Scientist: The target is a Roadblock/LAMTOR2 domain-containing protein from a Xanthomonadales bacterium: MSEKDLLVELKRVLNDYLGNVSSTESVFIATLDGHLLLDRSRFEHPLGQVSPMAGSVLGISETLASQLLKQTLQDNIVIMDKNILGLFKVQDKEDSLFFGVICDRLVNLGKMITFAKITTKEINKVLDEQNLM

The starting binder is a nanobody: EVQLVESGGGLVQPGGSLRLSCAASGYTGSIYSMGWYRQAPGKGREFVAAILGGIVTVYADSVKGRFTISRDNSKNTVYLQMNSLRAEDTAVYYCAARLDERTEEYYWGQGTQVTVSS

Folding the sequences together gives this model.
């Protein structure tokens, strides 16, 4: 498998999310350092700027969960006046990826989260086939 | 303009090991991916390995389990550790870099010869 083949597979996974959650405006995959790896949008957002800030939000939330509440962060949801931003860890390890979603503010939150969990599992499946095989 | 400098090629016996290095310079911002391609005489250039965002690795099937791509902490230098080398690994190895996922523009090094022979 080449780099291009990997990116084609990941783009398909992102497109599946867009198809399943119609109020989605953007989806992206980034590193916890905020490096944007891949995105797909119905509406343009400044994802090059959003992803580094989103990585910081996840890092701070993880510290809160683990150090203060002695729990593992699952997901992070940021509710704004026009949009909801969801940040979903792809893996539970250091130096991992996260899946980001920007939806309309009126999105069904349960649907947004449910399909995001499916999507993180699919991303892991694609990456595991590359790294373990 | 981006400059890629490879090193570490040479002659080695089958079953041996080599480590290639590629240092990148002459750019601003971050590099989207760095990796290695190879070209044997009379053949097309084929993908070997890449590292995306400094953490996501991908390998050609022919080298999985034998080659390992890695980077240093600066993210400007990548390495290809080649173990259990075989005669079919003989090729010129080229470092390649991409600055952005949305462009298919690659920057190439000049190549380093790897020869696996008895």

How does it sit?

Colleague: The structures and binding effects here all come from computation, not measurement. Numbering is sequential along each chain, not an antibody scheme.

Binder S33 and R98 meet the target's helical E3 through a hydrogen bond and a salt bridge. Binder Y32 lies against target L7 and L37, while CDR2 covers a patch including target L7, T31, L97 and Q130. Binder R102 pairs with target D39.

Scientist: Is mutating the binder from S to Y at position 30 deleterious to binding?

Colleague: No, it is predicted to be advantageous. This CDR1 serine only grazes H35 in a target loop, whereas tyrosine rests against it, probably burying more surface. The variant becomes the template, the best design so far, on which mutations are made.

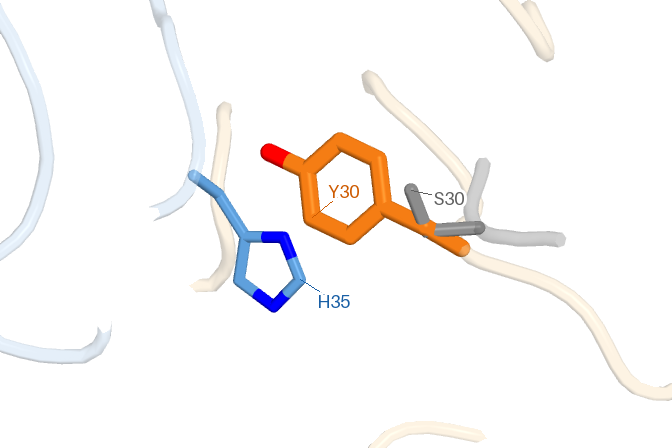
S to Y at position 30 beside target H35, with the old side chain gray, the new orange and target residues blue. In every panel, a dashed line is a polar contact in that particular model; some don't hold up in repeat predictions, and the text doesn't count them.

Scientist: How should R to Y at position 98 rank against the template?

Colleague: Far below it in predicted binding. The CDR3 arginine forms a salt bridge with target E3, and the tyrosine variant has no reliable placement. Losing the charge plausibly contributes, and R98 stays.

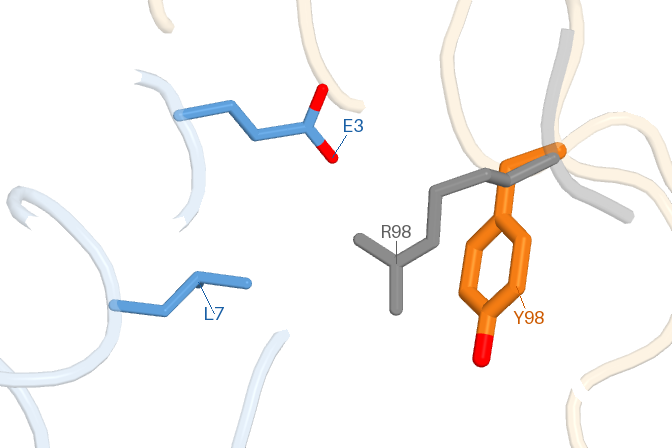
R to Y at position 98, overlaid on the earlier pose, with target E3 and L7.

Scientist: Should V to W at position 56 go into affinity maturation?

Colleague: No, it seems to undermine modelled binding severely. This CDR2 valine nestles against target L97 and L127. The variant's pose is uncertain, but tryptophan may be too big for that hydrophobic space.

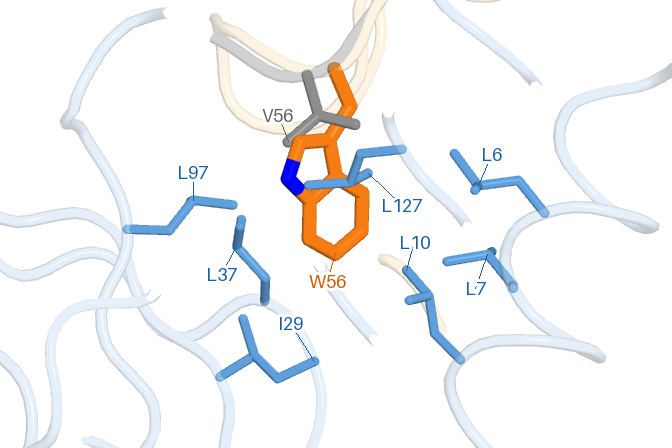
V to W at position 56, with target residues including L97 and L127.

Scientist: What would you expect from L to Y at position 52?

Colleague: I would expect much weaker binding. The CDR2 leucine fits against target E3, L7 and L37. No dependable pose emerges with tyrosine, whose longer, polar-tipped side chain perhaps crowds the patch.

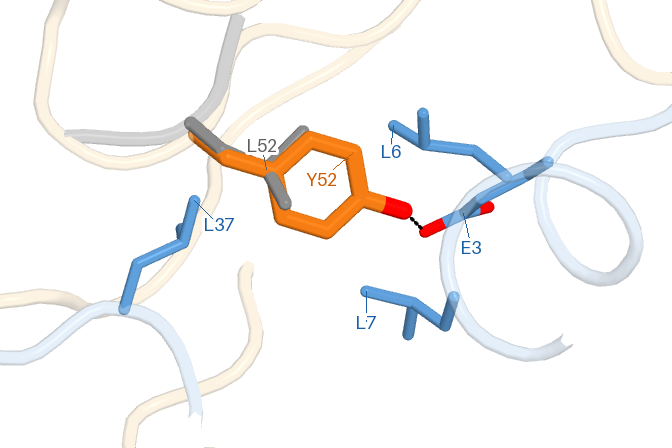
L to Y at position 52, with target E3, L6, L7 and L37.

Scientist: Does S to G at position 33 retain, exceed or fall short of the template's binding?

Colleague: It falls short, in the prediction. Glycine lacks the hydroxyl that hydrogen-bonds to target E3. Binder Y106 picks up a bond to that glutamate, apparently without making up the loss.

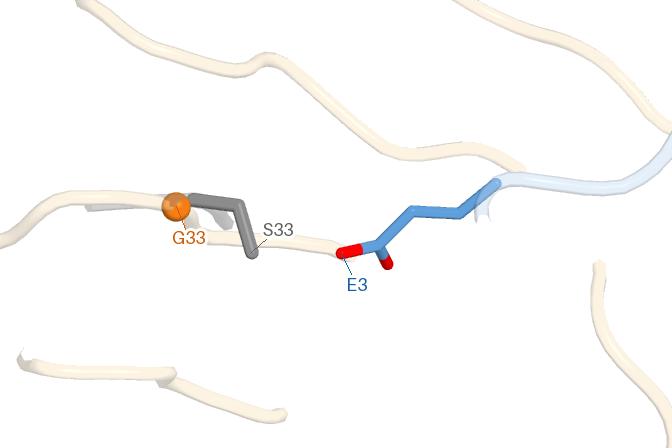
S to G at position 33, with target E3.

Scientist: Is A to R at position 50 likely to strengthen binding?

Colleague: No, it is predicted to weaken it greatly. This CDR2 alanine just brushes target E3. Arginine offers a complementary charge, but the variant cannot be placed with confidence, suggesting too little room.

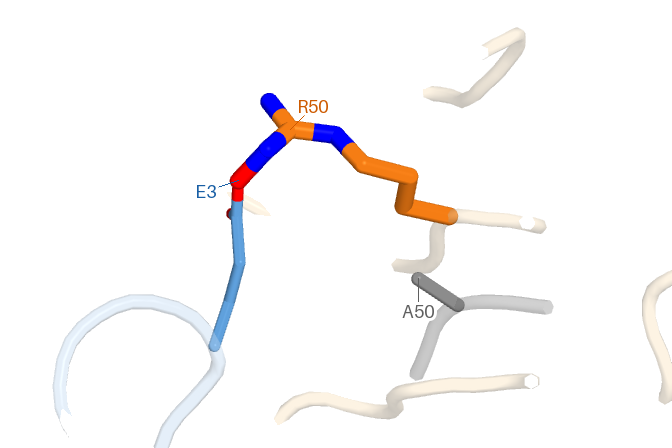
A to R at position 50, with target E3.

Scientist: Is Y to R at position 30 deleterious?

Colleague: No, it is computed to be about neutral. Arginine still leans on target H35 and adds a salt bridge to target D33 and a hydrogen bond to its backbone. Binder L52 loses contact with target L37, possibly offsetting that. The template keeps Y30.

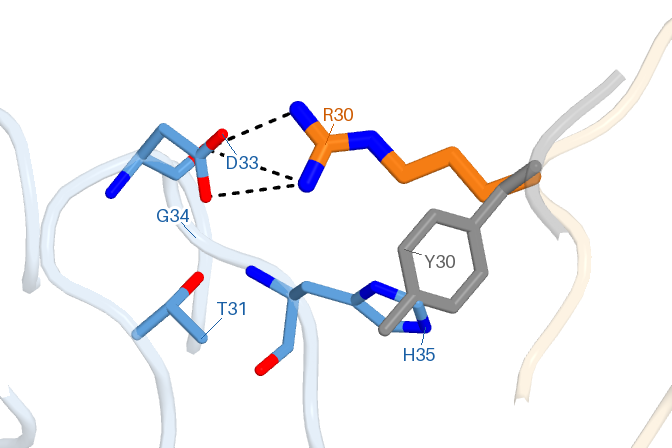
Y to R at position 30, with target T31, D33, G34 and H35.

Scientist: Where does Y to K at position 106 rank?

Colleague: Above the template in predicted binding, so it is carried forward. The CDR3 tyrosine hardly reaches target E3, and lysine holds no lasting contact, though binder Y59 gains a backbone hydrogen bond with target M1. Positive charge may suit the acidic neighbor, but local contacts don't explain the gain.

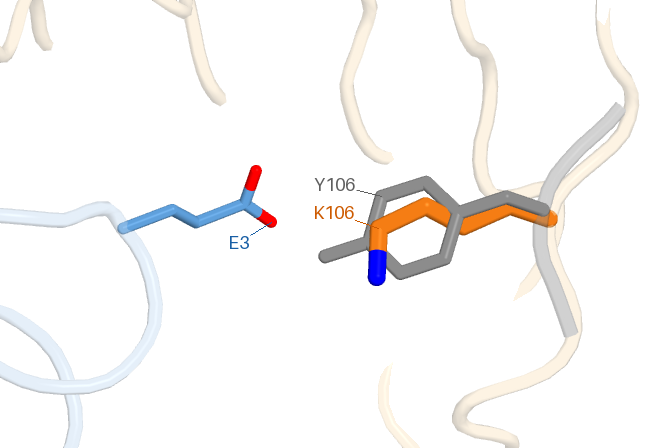
Y to K at position 106, with target E3.

Scientist: Does V to Q at position 58 belong in affinity maturation?

Colleague: No, modelled binding suffers badly. This CDR2 valine sits among target M1, S2, E3, L6 and Q130. Glutamine yields no trustworthy pose and is probably too long or polar for that niche.

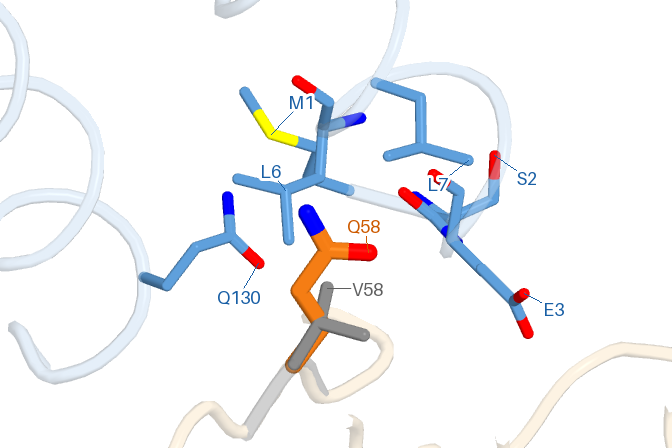
V to Q at position 58, overlaid on the earlier pose, with target residues including E3, L6 and Q130.

Scientist: What might S to Y at position 33 do to binding, if anything?

Colleague: Weaken it sharply, the prediction says. The ring contacts target E3, but serine's hydrogen bond disappears. Binder Y37 and K106 now engage that glutamate, while binder A50 and L52 lose it and Y59 loses its bond to target M1. The bulk seems to rearrange the interface.

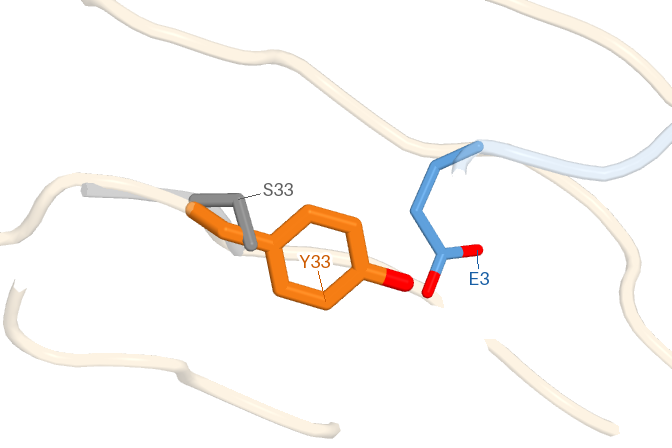
S to Y at position 33, with target E3.

Scientist: Does R to D at position 102 match, exceed or fall short of the template?

Colleague: Its computed binding falls short. Despite the starting salt bridge, R102 has no stable partner in this template, nor does aspartate, and binder E101 gains a salt bridge to target K11. Those contacts don't explain the loss, though repulsion from target D39 might.

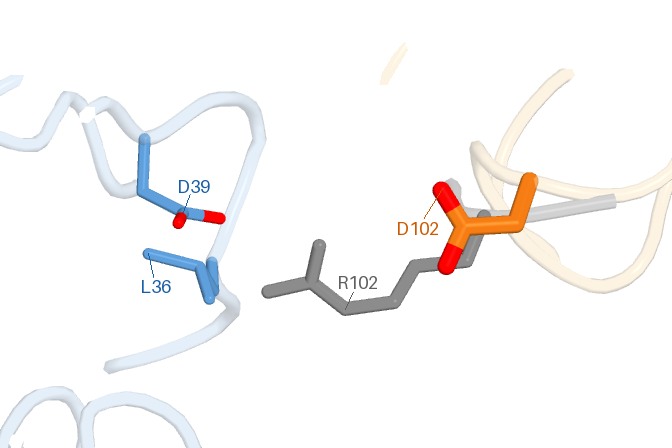
R to D at position 102, with target L36 and D39.

Scientist: Is R to I at position 98 likely to strengthen binding?

Colleague: No, weaker binding is expected. Isoleucine only skims target E3, giving up the salt bridge. An unfavorable approach of binder E101 to target D39 also disappears, apparently too little compensation. Both replacements at 98 point to the charge mattering.

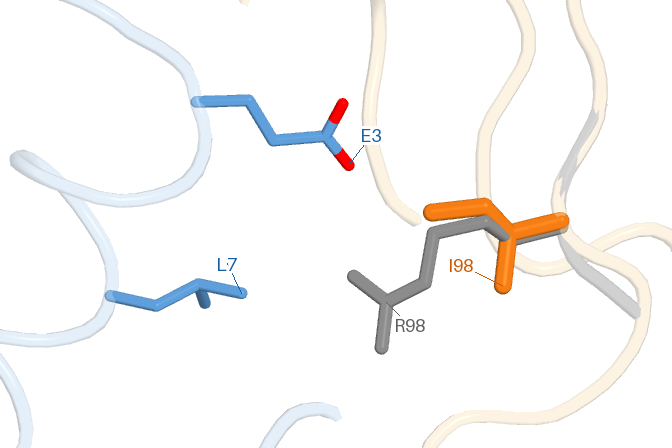
R to I at position 98, with target E3 and L7.

Scientist: Does R to K at position 102 harm binding?

Colleague: No, the predicted effect is roughly neutral. Lysine keeps the positive charge and pairs with target D39, without a clear advantage, so R102 remains.

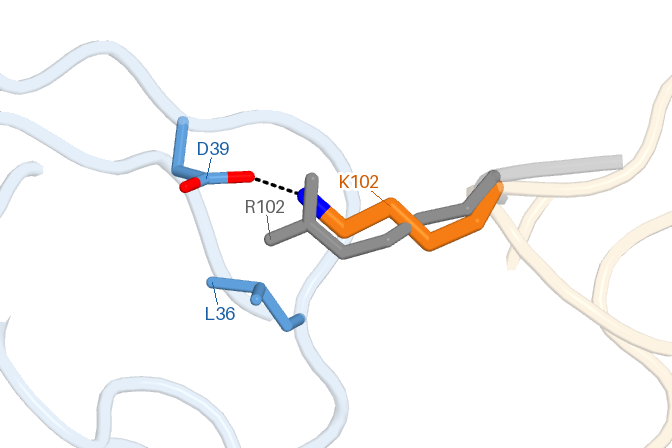
R to K at position 102, with target L36 and D39.

Scientist: How does the reversal, Y to S at position 30, rank?

Colleague: Below the template in modelled binding. Serine here both touches and hydrogen-bonds to target H35, yet tyrosine's broader surface seems worth more. That fits the trial in which arginine, also large, holds level.

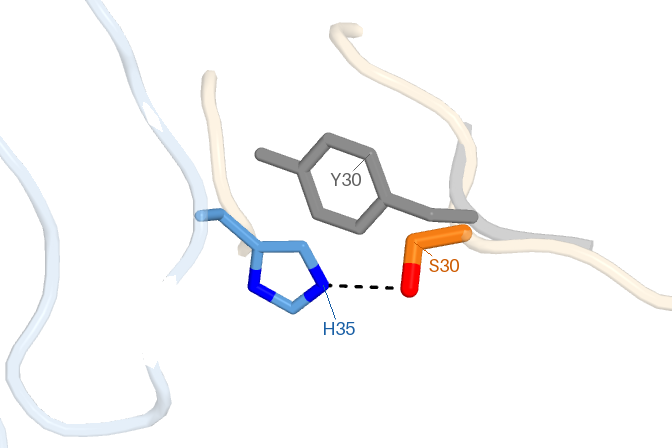
Y to S at position 30, with target H35.

Scientist: Should G to V at position 53 go into affinity maturation?

Colleague: Yes, it boosts predicted binding and joins the template. The CDR2 glycine scarcely meets target strand residues T31 and L37. Valine presses against both and against target H35, probably filling a gap. Binder F47 also gains contact with target M1.

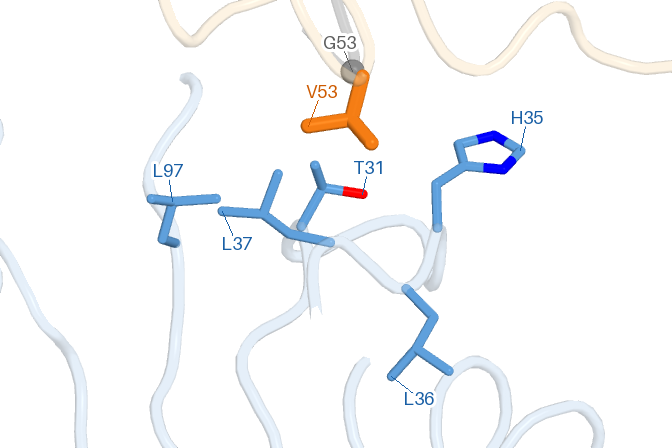
G to V at position 53, with target residues including T31, H35 and L37.

Scientist: What would you expect V to I at position 58 to do?

Colleague: I would expect it to weaken binding. Isoleucine keeps target E3 and L6 but trades Q130 for S2. Binder F47 and A50 lose target E3, and binder K64 loses target Q130. Even one extra carbon may shift the fit.

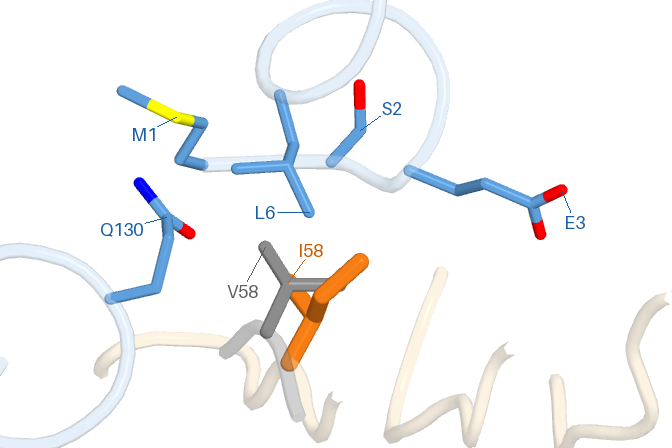
V to I at position 58, with target M1, S2, E3, L6 and Q130.

Scientist: Which design is best overall?

Colleague: The one combining S to Y at position 30, G to V at position 53 and Y to K at position 106. Its predicted binding is far better than the start's, with a confidently modelled interface: EVQLVESGGGLVQPGGSLRLSCAASGYTGYIYSMGWYRQAPGKGREFVAAILVGIVTVYADSVKGRFTISRDNSKNTVYLQMNSLRAEDTAVYYCAARLDERTEEKYWGQGTQVTVSS

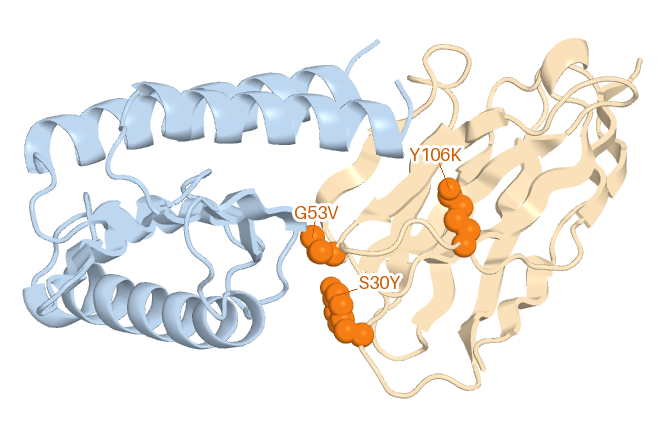
The final complex, with the target pale blue, the binder pale orange and side chains changed from the start as orange spheres.

Scientist: What does this target want from a binder?

Colleague: The predictions favor meeting target E3 with serine's small hydroxyl at binder position 33 and arginine's charge at 98. Around those, they favor closely fitted aliphatic side chains at 52, 53, 56 and 58, and a large residue at 30 against target H35. Lysine is preferred to tyrosine at 106, and a positive residue to aspartate at 102. Binder Y32, I55 and T57 also make contacts, though no trial tests them.

They disfavor stripping away E3's partners or adding bulk at 33, 50, 52, 56 or 58. Extra size appears to pay at 30 and 53, where contact starts out light and there seems to be room.